Designing a minibinder against an archaeal peptidase A2 domain-containing protein

The target is a peptidase A2 domain-containing protein from Archaea: MSSFAKKWMRQKTRTGTVYRPVIDLLFNEKTSSNLYSFIVDSGADISLAPRQLAERVGLDWNNGKRVILTGISPKPECTLEGRIHKVSALVPDLAFELTLPVCFANGDAPYLIGREGFFDEFDITLDKTRRRTIFRKMRAPRG

The starting minibinder is: MEEVEVEYEGKRLRLRRSRYRIAPSGDPDMYELRSNDRAYLLVDFRGRYVLSVGRYDEDEDLFESSERKVVKPR

Predicted complex (target, then binder):
Amino acid sequence: MSSFAKKWMRQKTRTGTVYRPVIDLLFNEKTSSNLYSFIVDSGADISLAPRQLAERVGLDWNNGKRVILTGISPKPECTLEGRIHKVSALVPDLAFELTLPVCFANGDAPYLIGREGFFDEFDITLDKTRRRTIFRKMRAPRG
Amino acid sequence: MEEVEVEYEGKRLRLRRSRYRIAPSGDPDMYELRSNDRAYLLVDFRGRYVLSVGRYDEDEDLFESSERKVVKPR
């Protein structure tokens, strides 16, 4: 089995109900086993997660590449600091483990999966008829 | 290990080791069972077992999960 689908997550927002593509991931946490739902965001270059996840997987947050996130707050002076680390994640639908860069940000950062390290592994289809995302793992080429 | 047993909704599920596809990173073991229009996948992620419950669409060769939980094997 090389393909799986995930129904879009229904969310109530201030402007109404929306349906968002998501993927469930696990990480190699030190003391816990949590399931994380990430919004699939083809408009983002790099994945985003709260700093607390970096700590749960045992990363020294300060050792990551520092970035300043803008546009998350309506005020220019209200910016968030993040640190980029490469981390391993499991896609349980395929028993597939990958390594990708994630920016772990202070504050109430959302869980977003961006293109780097992730979109290279799957062909992704947005299926509006069934409100689901289809993830197809590409087969290794013959040598 | 060719078979793993777990409890789900008061039932004992016996899942057989799946033929996994070779990936660059070396994937964890996966176990599967199909019963009563349900499909079950179990992944051994570094000793942490994750059960996914859903449907398998044979015409499209797709697994669509509806529930996931961390479980302990018997």

Every structure and every effect on binding described here comes from computation, not experiment.

What does R21L do, given that the binder's Arg21 sits in a loop with no lasting hold on the target? The mutant ranks about level with the starting design, which remains our template, the best design so far. Leucine finds no steady partner either, which probably explains why losing the charge matters so little.

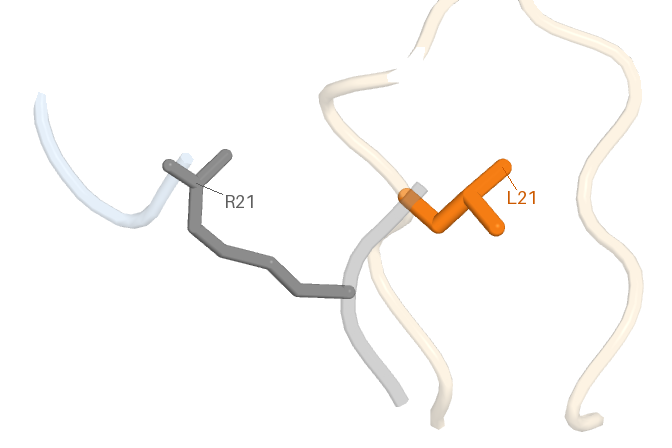
R21L, with no target residue near enough to draw; close-ups show old side chains in gray, new ones in orange and target residues in blue. Only one of the repeated predictions is pictured each time, with dashes for its possible hydrogen bonds; the text counts only contacts that most of the models share.

How about L41I+R48I, where Leu41 rests against the target's Met1 and Asp93, and Arg48 hydrogen-bonds to its Ser33 and the backbone of Glu29 and Ser32? This mutant is expected to be a far weaker binder. Ile41 only grazes the target, while Ile48 trades those hydrogen bonds for packing against target Leu26 and Ser33. Either loss could be responsible.

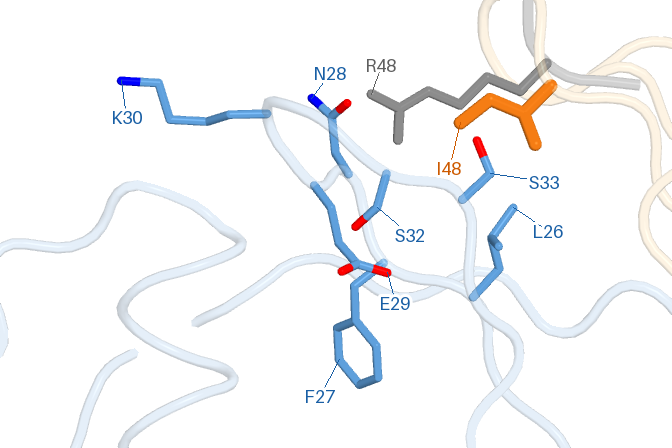
R48I beside the target's Leu26, Glu29, Ser32 and Ser33.

The binder's Arg46 forms a salt bridge with target Glu97, and its Arg68 does so with Asp24 and Asp93, so what follows from R46E+R68I? The design ranks worse. Glu46 hydrogen-bonds to target Asn28 but puts a negative charge beside Glu97, and Ile68 keeps the packing without the salt bridges. Poorer pairing with these acidic groups is the likely cost.

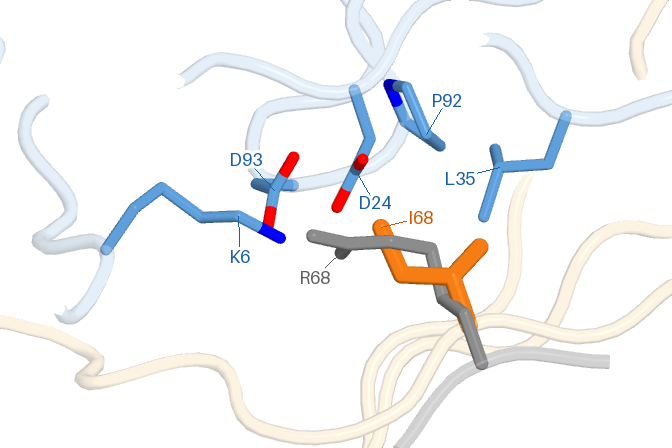
R68I among the target's Lys6, Asp24, Leu35, Pro92 and Asp93.

What if Leu41, on the binder's fourth strand against target Met1 and Asp93, changes alone through L41M? A weaker binder is expected. Methionine reaches the same partners, but Val43 and Phe45 along that binder strand lose some contacts, so the longer, more flexible side chain may unsettle its neighbours.

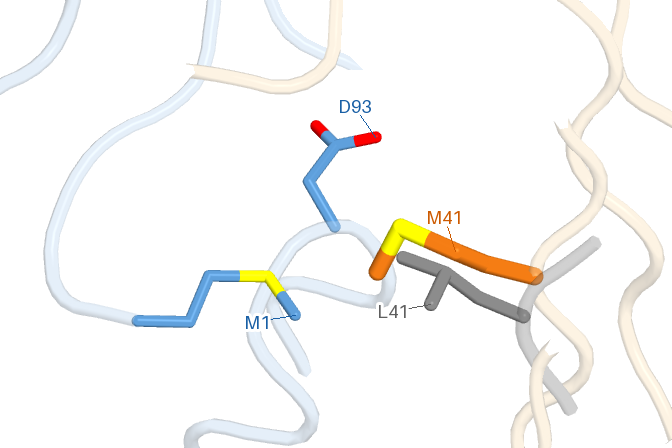
L41M with the target's Met1 and Asp93.

Does D61E matter, at a sixth-strand position that just brushes the target's Ser3? The ranking hardly moves. Glutamate keeps the charge and makes no lasting contact, suggesting that this position lies outside the working interface.

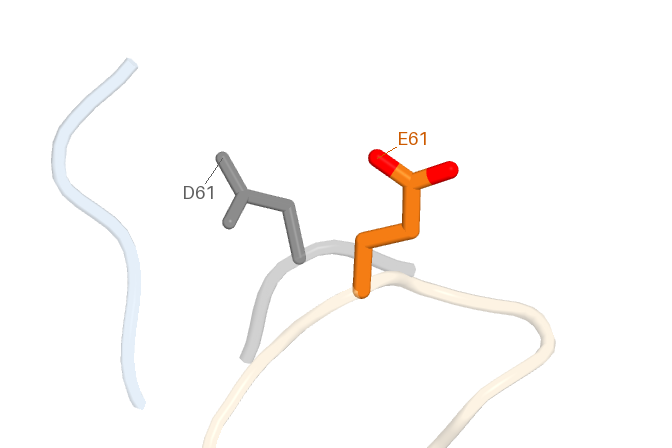
D61E, with no target residue close enough to show.

Neither Arg21 nor Ser25, both binder loop residues, holds the target steadily, so what comes of R21W+S25V? The mutant ranks much like the template, although the pose shifts. Trp21 skims target Leu94 and Val25 finds no partner, so the added hydrophobic surface seems to go largely unused.

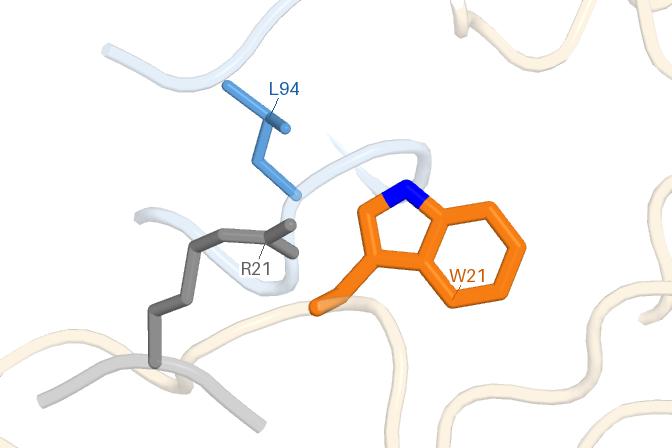
R21W near the target's Leu94.

What happens with E64H, where the sixth-strand glutamate lies against the target's Ala5 and Lys7? Predicted binding is about the same. Histidine gives up that packing and hydrogen-bonds to target Arg132, plausibly an even trade.

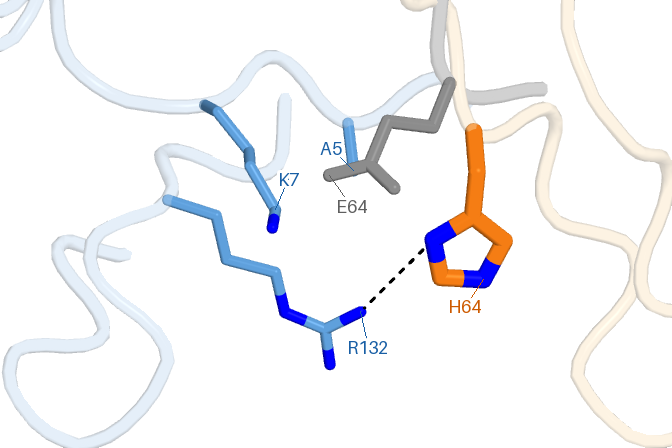
E64H with the target's Ala5, Lys7 and Arg132.

On that same binder strand, Ser65 grazes the target, while Arg68 pairs with target Asp24 and Asp93 but sits near the positive Lys6. What does S65F+R68T bring? It is expected to be a stronger binder and becomes the template. Phe65 lies against target Phe4 and Asp93, and its backbone hydrogen-bonds to that of Ala5 and Lys7. Thr68 hydrogen-bonds to target Lys6 and Asp93 while still touching Asp24, Leu35 and Pro92. Longer strand pairing and relief of charge repulsion may both help, though their shares cannot be separated.

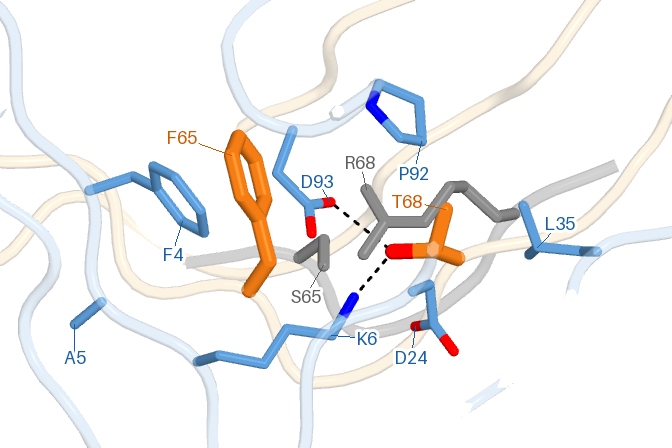
S65F+R68T with the target's Phe4, Ala5, Lys6, Asp24, Leu35, Pro92 and Asp93.

The binder's Phe45 now rests on target Leu26, Leu90 and Glu97; what does adding a hydroxyl through F45Y do? The mutant ranks alongside the new template. Tyrosine keeps those contacts and adds a hydrogen bond to Glu97, which may only repay the cost of displacing water.

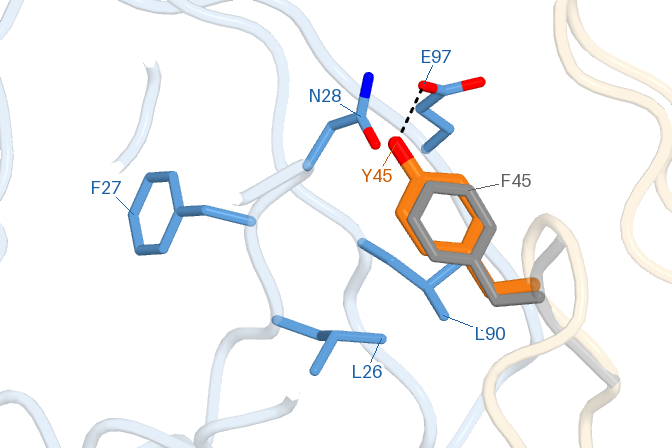
F45Y beside the target's Leu26, Leu90 and Glu97.

And L62Q, which puts a polar group where a sixth-strand leucine touches the target's Ala5? Little change in binding is expected. Glutamine hydrogen-bonds to target Ser3 and leans on Phe4, apparently making up for the lost contact.

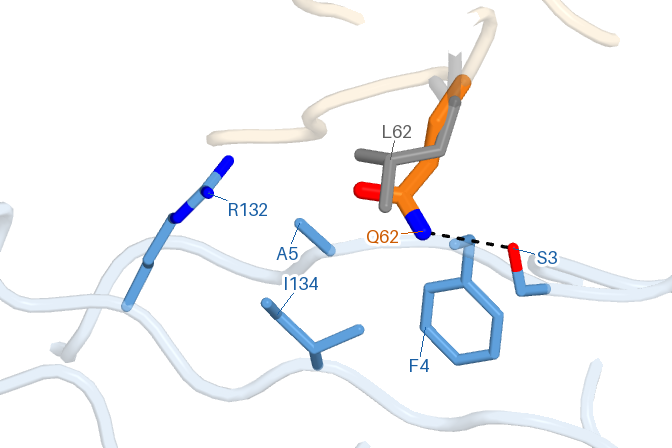
L62Q with the target's Ser3, Phe4 and Ala5.

What should we expect of V43A+R46S, when Val43 touches the target's Pro92 and Ala95 and Arg46 pairs with its Glu97? The design ranks about the same. Ala43 scarcely reaches Pro92 and the salt bridge disappears, but the binder's Phe45 now meets Pro92 and Ala95, perhaps compensating by filling the vacated space.

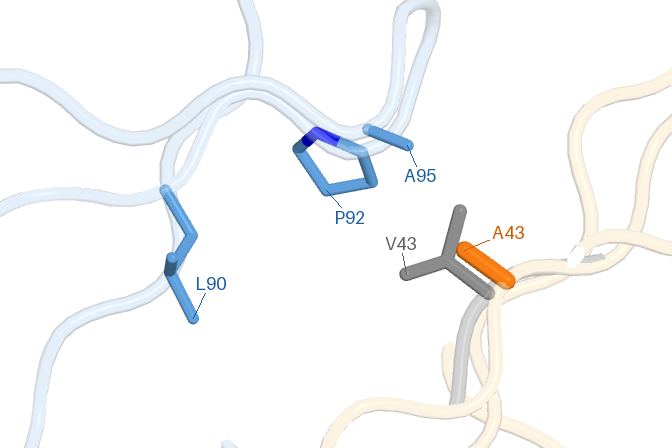
V43A near the target's Leu90, Pro92 and Ala95.

How does D59M+F63I fare, with the binder's loop residue Asp59 lacking a steady partner and its Phe63 paired through the backbone with target Ala5? Its ranking is essentially unchanged. Met59 stays unengaged and Ile63 keeps the backbone bond, which evidently needs no aromatic ring.

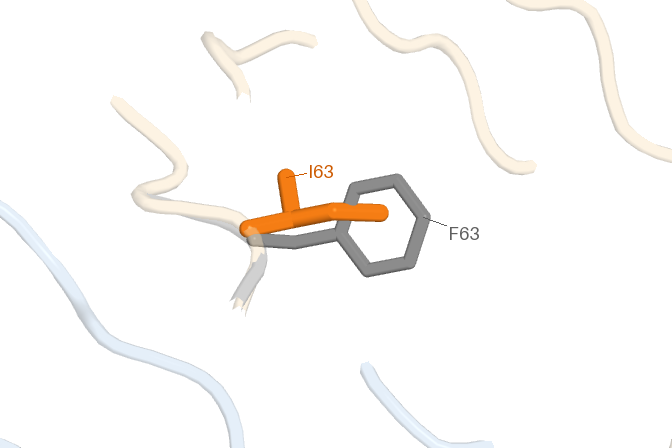
F63I, with no target residue within drawing distance.

The binder's Ser52, on the fifth strand, hydrogen-bonds to target Asp93, and its Glu64 now forms a salt bridge with Arg132. Where does S52H+E64Q land? It ranks far worse. His52 contacts target Pro92 and Asp93, but the binder's Thr68 loses its bond to Asp93, and Gln64 holds Arg132 by a hydrogen bond in place of the salt bridge. Crowding around Asp93, the lost charge pair, or both could explain the drop.

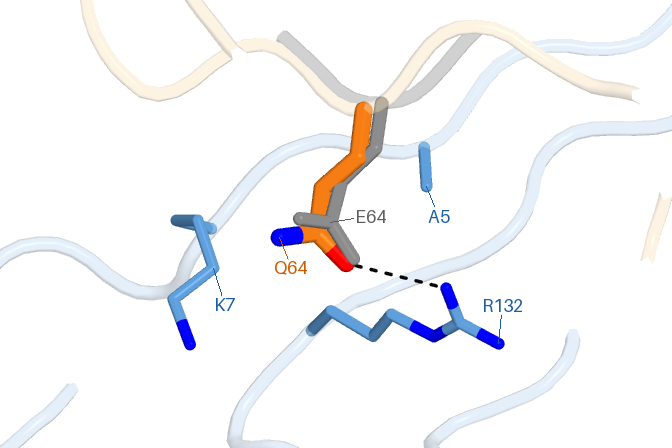
E64Q with the target's Ala5, Lys7 and Arg132.

What about F63P, placing proline where the sixth strand's backbone bonds to the target's Ala5? This mutant is expected to be a stronger binder, and it takes over as the template. Pro63 nestles against target Met1 and Phe4 and keeps the bond to Ala5. Proline has no amide hydrogen to donate, but its carbonyl can still accept one, and its ring may hold the strand in a shape suited to pairing.

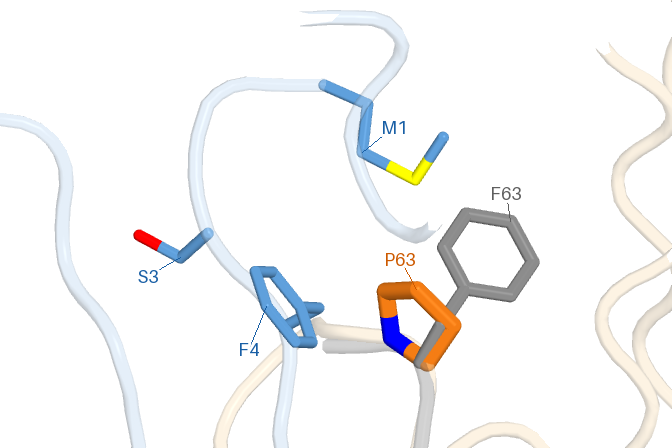
F63P beside the target's Met1, Ser3 and Phe4.

The binder's Asp59 still has no steady target contact, so what does the extra reach of D59E do? The mutant ties, roughly, with the template. Glu59 gains a salt bridge to target Arg130, but such a pair on a loop, presumably exposed to water, may be worth little.

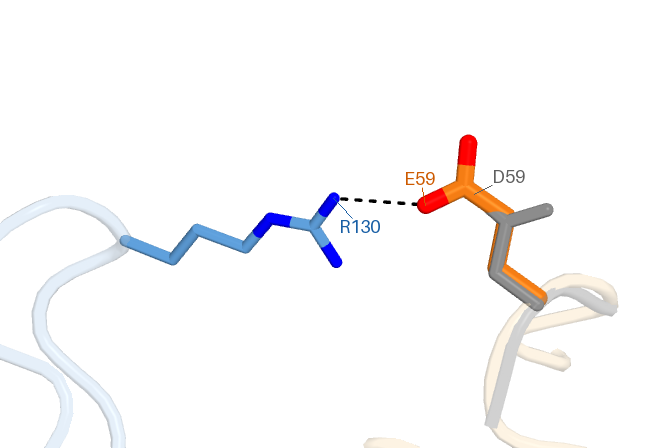
D59E with the target's Arg130.

What is the effect of R48V, given that this fifth-strand arginine hydrogen-bonds to the target's Ser33 and the backbone of its Phe27 and Glu29? Binding is predicted to stay about level. Valine sits against target Leu26 and Ser33, apparently an adequate substitute. This hints that L41I drove the earlier decline of L41I+R48I, although valine is not isoleucine.

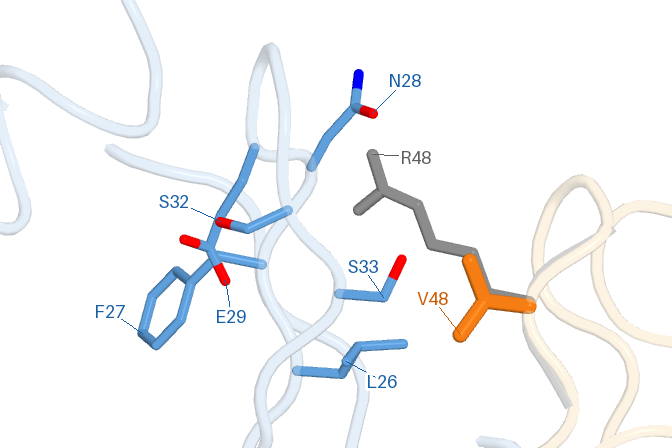
R48V near the target's Leu26, Phe27, Glu29 and Ser33.

With Val43 against the target's Pro92 and Ala95, and Ser52 bonded to its Asp93, how does V43L+S52R turn out? A far weaker binder is expected. Arg52 gains salt bridges to target Asp24 and Asp93, yet Leu43 loses touch with Ala95 and the binder's Arg46 parts from Glu97. The larger side chains may fit poorly. Both mutants that enlarge position 52 fall sharply, but each carries a second edit.

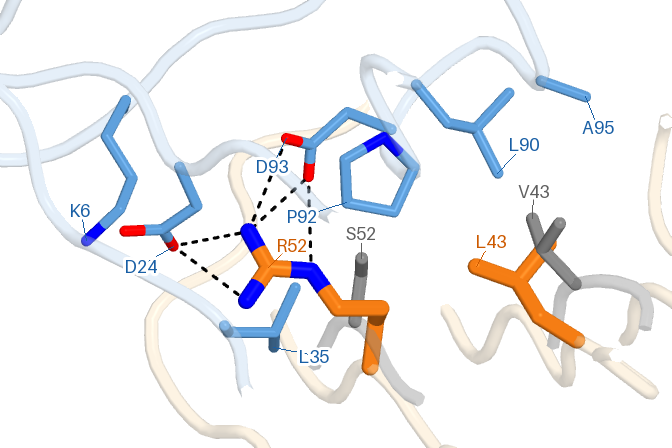
V43L+S52R among the target's Asp24, Pro92, Asp93 and Ala95.

What results from V53I+F65S, where Val53 has no steady partner and Phe65 rests on the target's Phe4 and Asp93? The mutant ranks worse. Ile53 stays unengaged, while Ser65 keeps the backbone pairing and hydrogen-bonds to target Lys6 and Asp93. Those polar bonds probably fail to replace the ring's packing, though an effect of V53I cannot be excluded.

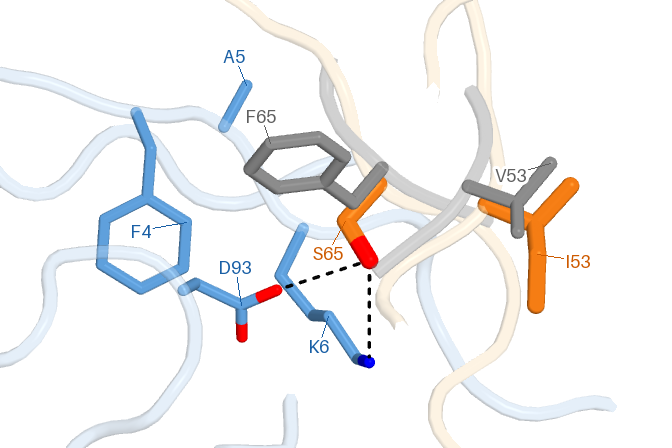
V53I+F65S with the target's Phe4, Ala5, Lys6 and Asp93.

The best design overall carries F63P+S65F+R68T and ranks far better than the start, with a confidently predicted interface: MEEVEVEYEGKRLRLRRSRYRIAPSGDPDMYELRSNDRAYLLVDFRGRYVLSVGRYDEDEDLPEFSETKVVKPR

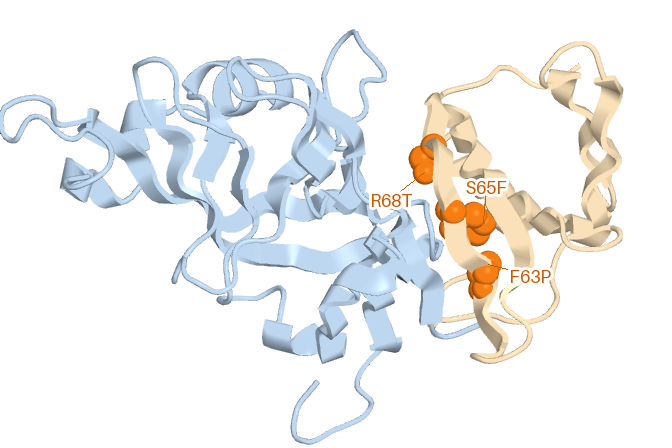
The final complex, with the target in pale blue, the binder in pale orange and the side chains of F63P+S65F+R68T as orange spheres.

What, then, does this target want? The predictions favor a binder strand that pairs with the backbone of target Ala5 and Lys7, with proline at binder position 63 against the target's Met1 and Phe4. They also favor, as a pair, phenylalanine at 65 against target Phe4 and Asp93, and a small, neutral threonine at 68 bonding to Lys6 and Asp93.

Around that strand, the favored design keeps leucine at 41, an aromatic ring at 45 over target Leu26 and Leu90, and a small serine at 52 beside Asp93. Binder positions 21, 48, 59, 61 and 62 tolerate some change, and an extra hydrogen bond or salt bridge does not reliably improve the ranking. The predictions argue against methionine at 41 and, less certainly because the edits come in pairs, against isoleucine there, bulky side chains at 52, loss of the ring at 65, and a negative charge at 46 facing the target's Glu97.